The nanobody covered a patch of a cAMP-binding domain from Acidobacteriaceae, of the kind found in CRP and in the regulatory subunits of cAMP-dependent protein kinases. This surface comprised a helix ending in charged residues, the glycine- and proline-containing loop after it, a neighboring strand and, to one side, another helical stretch.

Target sequence: MQSGAGSLTTFQNTLLSHLPVDSIERLQLVKIELPLKREIEFPGDEIRYLFFLEAGAASMTTTFHDGKQVEVALCGSEAVLGASFLMGTRRSLNRVYMQIAGYGYRTKSAVAADEFKLHGEFHRLILRHNQTQFIQSAQTAGCNARHPIQQRLARWLLLCDDRVQGGPIRLAQESIADMLGSRRTSVSIEAGKLQKSGLISYKRGKILITDRRGLEAAACECYAAVRNDAQRYADDNWDLERPIPRTATRGAKGEPALNRRNCE

Starting nanobody (VHH) sequence: EVQLLESGGGEVQPGGSLRLSCAASGFTFRILRSSWYRQAPGKQREWVSVIYSDGETYYAESVKGRFTISRDNAKNTLYLQMSSLRAEDTAVYYCAKLVPPRVLYLKEYWGQGTLVTVKP

The two are predicted to dock like this:
Amino acid sequence: MQSGAGSLTTFQNTLLSHLPVDSIERLQLVKIELPLKREIEFPGDEIRYLFFLEAGAASMTTTFHDGKQVEVALCGSEAVLGASFLMGTRRSLNRVYMQIAGYGYRTKSAVAADEFKLHGEFHRLILRHNQTQFIQSAQTAGCNARHPIQQRLARWLLLCDDRVQGGPIRLAQESIADMLGSRRTSVSIEAGKLQKSGLISYKRGKILITDRRGLEAAACECYAAVRNDAQRYADDNWDLERPIPRTATRGAKGEPALNRRNCE
Amino acid sequence: EVQLLESGGGEVQPGGSLRLSCAASGFTFRILRSSWYRQAPGKQREWVSVIYSDGETYYAESVKGRFTISRDNAKNTLYLQMSSLRAEDTAVYYCAKLVPPRVLYLKEYWGQGTLVTVKP
Repeated sequence: MQSGAGSLTTFQNTLLSHLPVDSIERLQLVKIELPLKREIEFPGDEIRYLFFLEAGAASMTTTFHDGKQVEVALCGSEAVLGASFLMGTRRSLNRVYMQIAGYGYRTKSAVAADEFKLHGEFHRLILRHNQTQFIQSAQTAGCNARHPIQQRLARWLLLCDDRVQGGPIRLAQESIADMLGSRRTSVSIEAGKLQKSGLISYKRGKILITDRRGLEAAACECYAAVRNDAQRYADDNWDLERPIPRTATRGAKGEPALNRRNCE
Repeated sequence: EVQLLESGGGEVQPGGSLRLSCAASGFTFRILRSSWYRQAPGKQREWVSVIYSDGETYYAESVKGRFTISRDNAKNTLYLQMSSLRAEDTAVYYCAKLVPPRVLYLKEYWGQGTLVTVKP
């Protein structure tokens, strides 16, 4: 335990920053560097640790028999890696690795499970995190099936920019094409169009966001959908033990709309 | 409260030089990146240059080699040294600073702009 002058740790990780001191102490956190490409989970491997990112971002991917992979979630300081262990998954189903270098804290999975079983703040925050991650992955699934590559590229770059915290987007050796599940040549063409429009500047291994407002306009609706959901939870507006806010003048669920048209 | 104030604009002959300044006050958060943008009359705002928290700098192709972005962290001031100015550089120049919010999403603060006119 640190002295009084240094006893307070200010966490960048959203979950850790909301935990009581007793929960932090029981988690037995160990600070760890998380360099680019660091493997966090690999399919079939035991989940021995949970990781709480302070900086950087990890890609969760699905890998296919032909060696291709597609990103299903990008996880930054808002996330906990390895949380599926708490949901009953002992061995990883996905690959998880550092897409953007950073650092964080880790705890042993058994230690996290003991804290989770207490049904305190850690339990509540893990469930909230899992729901937010599910929403990102569900939106990504729909987006990948329906939206053109340029819009999906803009979405992905914005998600990265939100997580790089003070630098250009420095990529792992895998290409952006892998993350989008798209052909390399197609992604290069669409990145070129975004660059000609002044929205990004792409250099070997680095991407600069040169017009963020313009890039948001170029992105599909899915970027805003995920952002708005994450913002709501970060504001601590949702708690199962709190009353759901009521809209007194609005057509709440079940209220008939006077001008409804079935075919429109 | 956070404020950005540009200064140093004015009229200059082609080939001339100017140094723009952007004084920052009221920042209680770290700065992730600081940028210069410009907007010519009737045109869309365009990116000019960026300096990141680690000190790396990047430039739009139209100004590379002629403009230099820099900062003085002790004075909370961002600079743009412009040289070999051309008529096409005539624009209102804005500084912008990107900071982390309390939550994941980034926030961008903008100054009010300073006019640079390159007269034939």

Residues are numbered sequentially along each chain, not by an antibody scheme. All structures and effects described here were predicted by computation, and none was checked by experiment.

The first mutant changed the nanobody's D to S at position 54 in CDR2 and L to K at position 104 in CDR3. D54 had grazed target G166, while L104 had rested against target E78, D162 and R163. The result was a predicted gain, and this became the working design. S54 still grazed G166, K104 lightly touched target S77, E78 and D162, and binder L106 picked up target R212. Removing a negative charge and adding a positive one may have suited the site's acidic residues, though neither mutation was isolated.

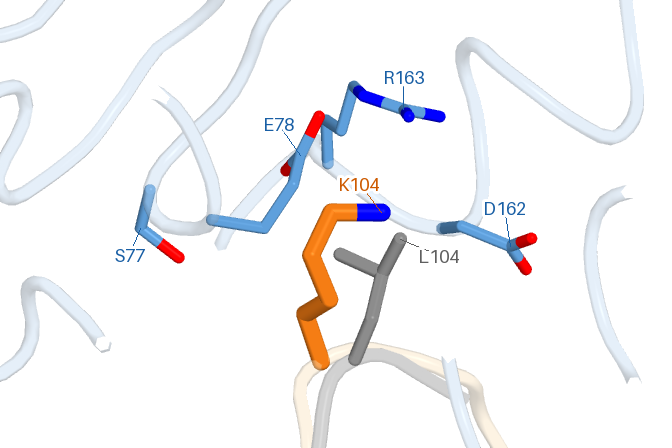
L to K at position 104 near target S77, E78, D162 and R163, with the old side chain gray, the new one orange and target residues blue. Only one of the repeated predictions is pictured each time, with dashes for its possible hydrogen bonds; some don't hold up in repeat predictions, and the text doesn't count them.

The second mutant combined Y to L at position 52 in CDR2 with Y to F at position 105 in CDR3. Y52 had lain across target G166, G167, P168 and L208, and Y105 against target D162, R227 and A230. The calculation strongly disfavored the pair. F105 kept those neighbors, but L52 reached only L208. The salt bridge from binder E56 to target R170 disappeared, as did some packing by framework Y37 and W47. Leucine probably could not replace a flat ring over the exposed glycine backbone.

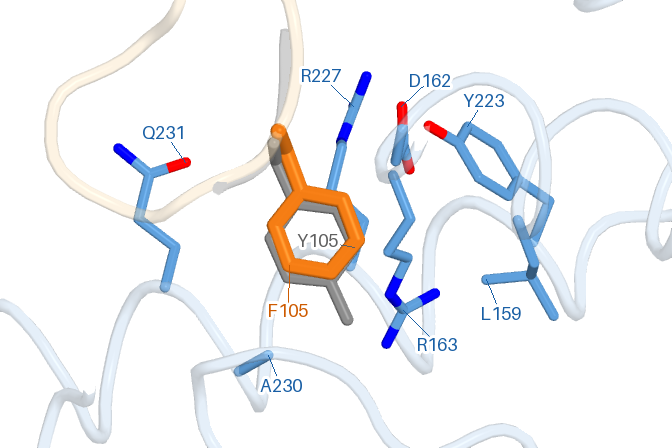
Y to F at position 105, with target D162, Y223, R227 and A230.

Next came K to L at position 104 and E to D at position 108, both in CDR3. K104 had only brushed target S77, E78 and D162, and E108 target R212 and R213. A large predicted loss followed. L104 met target E78 and A230, D108 had no lasting partner, and contacts shifted around binder Y37, W47 and Y52. These changes did not readily explain so large an effect.

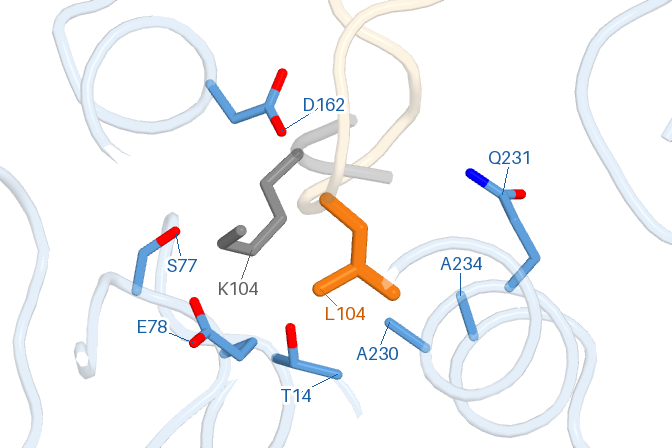
K to L at position 104, with target S77, E78, D162 and A230.

The fourth mutant paired Y to L at position 52 with K to L at position 104, replacing the ring on the target's glycine loop and the lysine near target E78. It was disfavored. L104 lay against target E78, D162 and R163, while L52 held P168 and L208 but left both glycines. The same salt bridge and framework packing vanished as in the second mutant, suggesting that Y52 helped seat its neighbors.

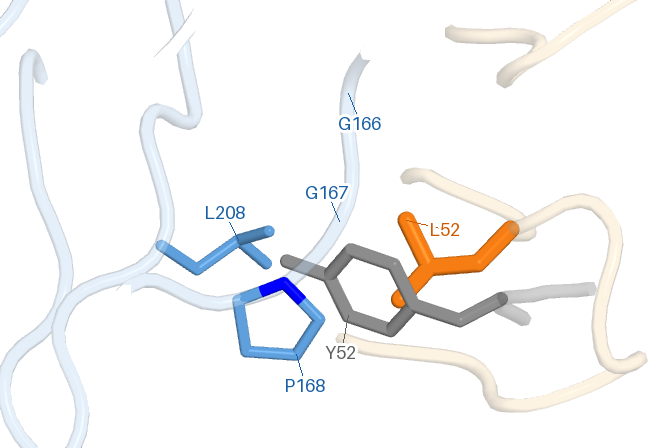
Y to L at position 52, with target G166, G167, P168 and L208.

The fifth carried Y to E at position 58 in CDR2 and K to Q at position 104. Y58 had covered target P168 and L208 and hydrogen-bonded to K206, whereas K104 had sat loosely by target E78 and D162. This gave a predicted loss. E58 formed a salt bridge with K206 and still touched L208, and Q104 met E78, but binder Y52 lost L208. The new charge pair may not have made up for the missing ring, or the lysine's charge may have mattered.

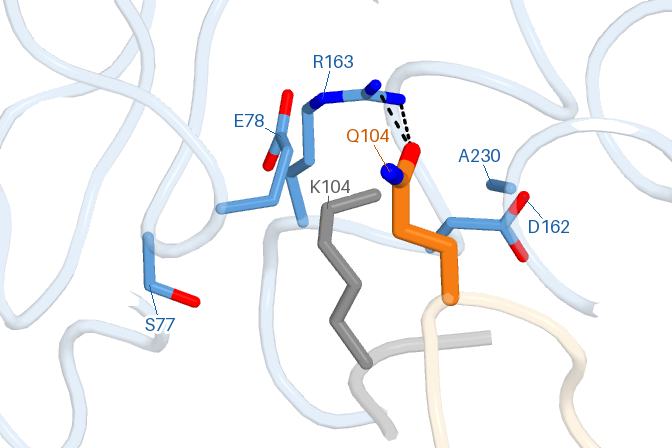
K to Q at position 104, with target S77, E78 and D162.

In the sixth, S to D at position 54 accompanied Y to F at position 105. S54 had skimmed target G166, and Y105 had leaned on target D162, R227 and A230. The calculation disfavored this mutant. D54 still skimmed G166, but F105 now lay against target R227 and N228. The tyrosine hydroxyl may have helped place the ring, although F105 had stayed put in the second mutant, so the restored negative charge was also a candidate.

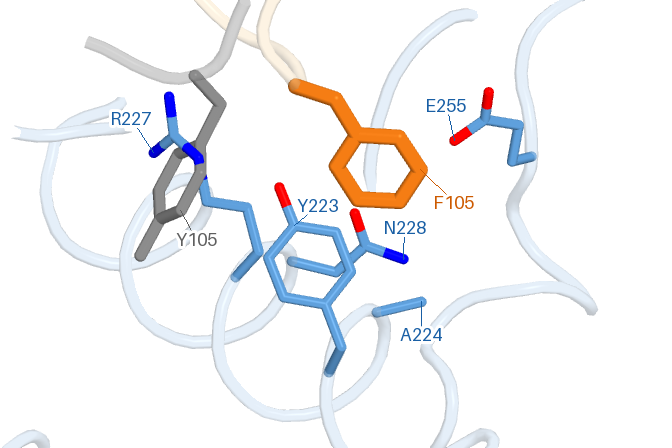
Y to F at position 105 near target Y223, R227 and N228, with the old binder laid onto the new pose.

The seventh introduced R to F at position 33 in CDR1 and Y to R at position 52. R33 had formed a salt bridge with target D161, and Y52 had covered the glycine loop. The predicted loss was large, and the nanobody could not be placed reliably. Removing a charge pair and a broad ring contact together was a plausible cause.

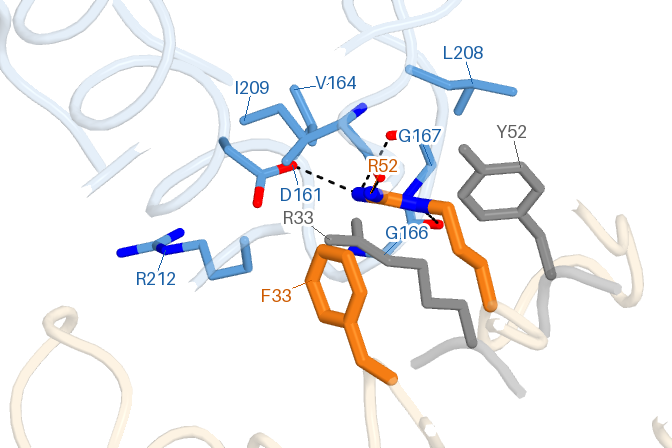
Y to R at position 52 and R to F at position 33, with target D161, G166, G167 and L208.

The eighth combined L to H at position 32 in CDR1, Y to R at position 58 and Y to R at position 105. L32 had just reached target V164 and G166, Y58 had contacted P168, K206 and L208, and Y105 had contacted D162, R227 and A230. It was heavily disfavored, with no dependable model of the complex. Arginines near target K206 and R227 might have traded ring packing for repulsion.

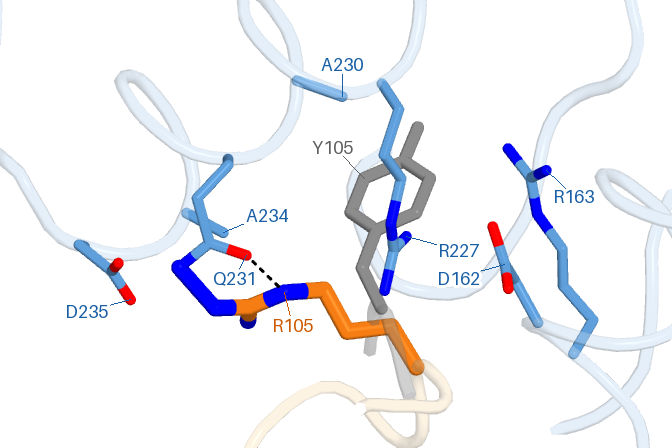
Y to R at position 105, with target D162, R163, R227 and A230.

R to I at position 30 in CDR1 was then tried with Y to M at position 58. R30 had lightly touched target Q165, and Y58 had bridged target P168, L208 and K206. A large predicted loss resulted, and the binding geometry was uncertain. Methionine lacks both ring and hydroxyl, which may have mattered, but its effect could not be separated from that of I30.

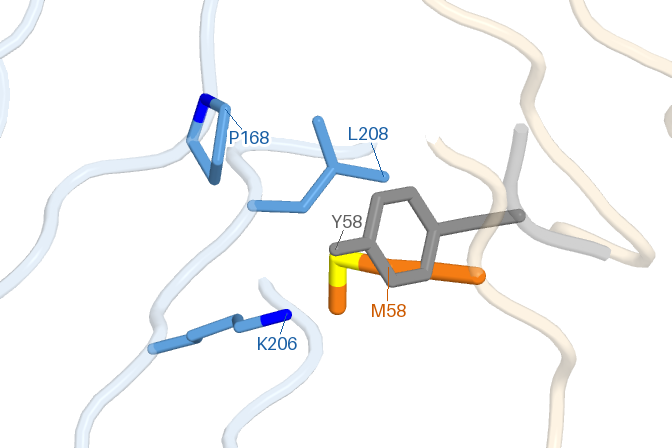
Y to M at position 58, with target P168, K206 and L208.

The tenth mutant, still built on the first, made V to P at position 103 and L to V at position 106 in CDR3. V103 had rested on target Q231 and A234, and L106 on target D161, D162 and R212. The calculation favored it, and it became the working design. P103 touched its neighbors only lightly, V106 kept D162 and R212, and binder Y105 left target A230, but K104 gained hydrogen bonds to target T14 and S77. Proline restricts the backbone, so the benefit may have come from the loop's shape.

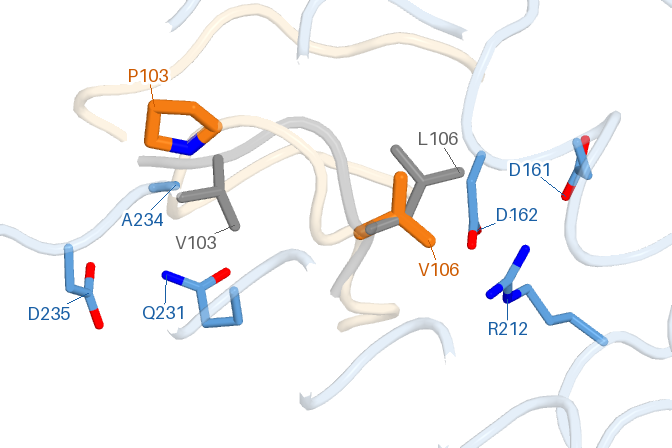
L to V at position 106 and V to P at position 103, with target D161, D162, R212, Q231 and A234.

The eleventh carried R to I at position 33, S to T at position 54 and E to W at position 56 in CDR2. R33 and E56 had formed salt bridges with target D161 and R170, respectively, and S54 had by now hydrogen-bonded to the backbone of target G166. The outcome was a large predicted loss. No trustworthy placement emerged, plausibly because hydrophobic side chains could replace neither charge pair.

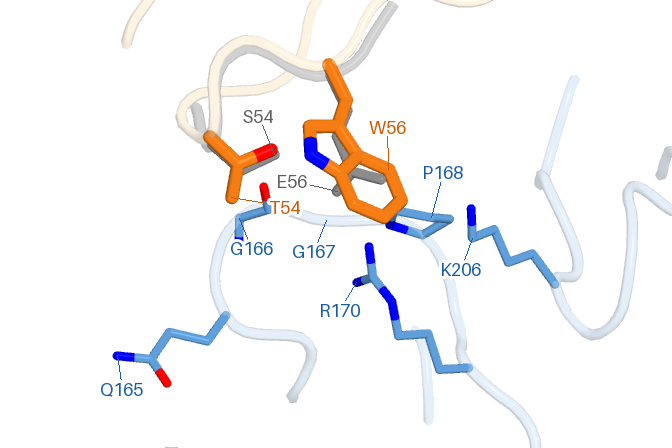
E to W at position 56 and S to T at position 54 near target G166, R170 and K206, with the mutant laid onto the earlier design's pose.

The twelfth made K to L at position 104, Y to F at position 105 and V to G at position 106. On the target, K104 had hydrogen-bonded to T14, S77 and the Q12 backbone, Y105 had lain against R227 and Q231, and V106 against D162 and R212. It was disfavored by the calculation. L104 met E78 and A230, F105 kept only R227, and G106 scarcely reached the target, although binder P101 gained D162. Glycine may have cost packing and loosened the loop.

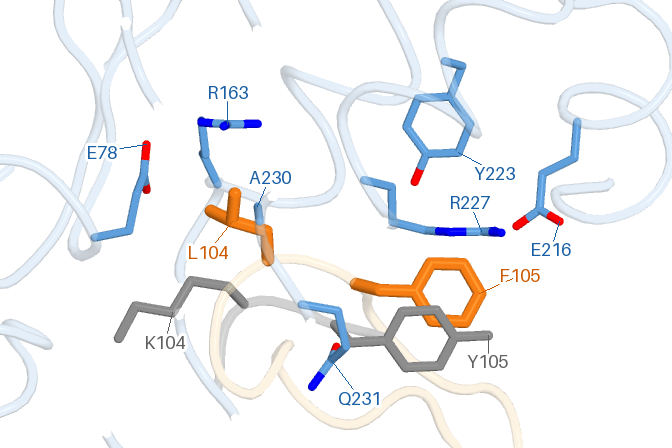
K to L at position 104 and Y to F at position 105, with target E78, R227, A230 and Q231.

The thirteenth brought R to K at position 33, S to N at position 53 in CDR2 and E to K at position 56. R33 had paired with target D161, S53 had grazed target G166, and E56 had paired with target R170. The calculation strongly disfavored it and gave no reliable complex. K56 would be expected to repel R170, and K33, though still positive, lacked arginine's reach and hydrogen-bonding geometry.

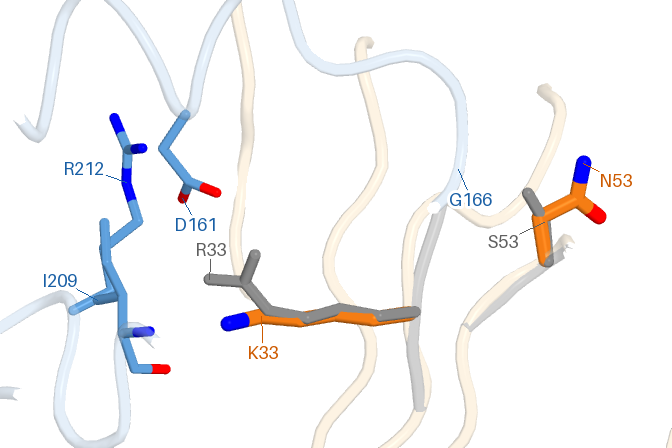
R to K at position 33 and S to N at position 53 near target D161 and G166, with the mutant laid onto the earlier design's pose.

The fourteenth combined F to Y at position 29 in CDR1, K to L at position 104 and V to R at position 106. F29 had made no lasting contact, K104 had bonded to target Q12, T14 and S77, and V106 had sat against target D162 and R212. A predicted gain made this the working design. Y29 stayed off the target, L104 met target E78 and R163, and binder S53 bonded to the G166 backbone. R106 retained valine's neighbors and added hydrogen bonds to the backbone of target D161, D162 and V164. Carbonyls exposed at a helix end suit arginine, making this a likely contributor, though it was never tried alone.

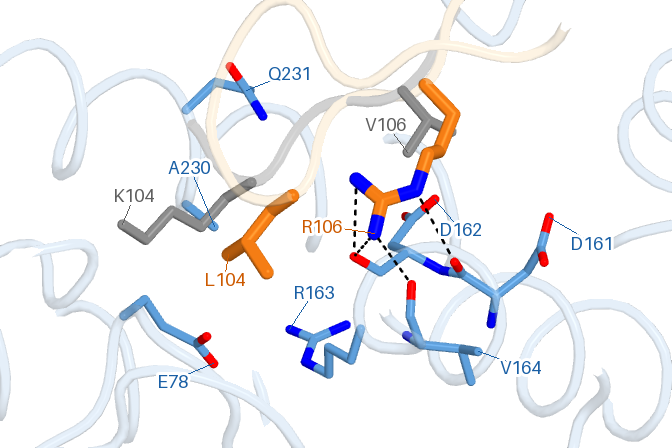
K to L at position 104 and V to R at position 106, with target E78, D161, D162, R163 and V164.

This mutant was the best overall, a large predicted gain over the start with a confidently modelled interface. It carried Y29, S54, P103 and R106, while position 104 had returned to leucine.

Final sequence: EVQLLESGGGEVQPGGSLRLSCAASGFTYRILRSSWYRQAPGKQREWVSVIYSSGETYYAESVKGRFTISRDNAKNTLYLQMSSLRAEDTAVYYCAKLVPPRPLYRKEYWGQGTLVTVKP

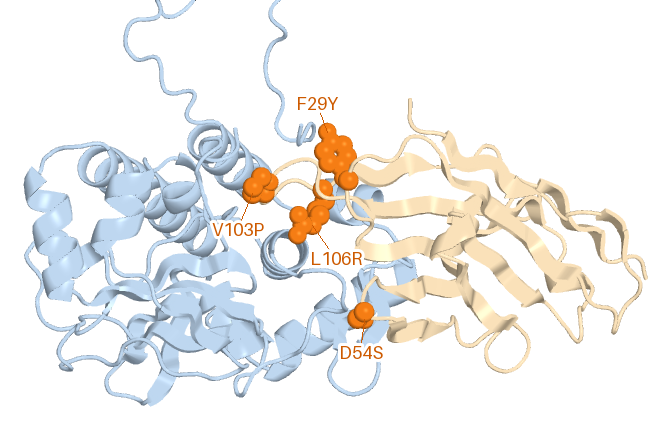
The whole final complex, with the target pale blue, the binder pale orange and side chains that differ from the start as orange spheres.

On this target, the predictions favored a binder with tyrosines at 52 and 58 over target P168 and L208, flanked by R33 paired with target D161 and E56 with target R170. Serines at 53 and 54 bonded to the target's G166 backbone, and framework Y37 and W47 covered target T210. In CDR3, the favored combination had proline at 103, tyrosine at 105 and an arginine at 106 reaching the helix-end backbone, while either lysine or leucine at 104 appeared in favored mutants.

The changes to avoid, by the same predictions, were removing the rings at 52 or 58, replacing R33 or E56, and exchanging Y105, even for phenylalanine. Every mutant doing so was disfavored, but mutations always came in groups, so each single-position preference remained an inference.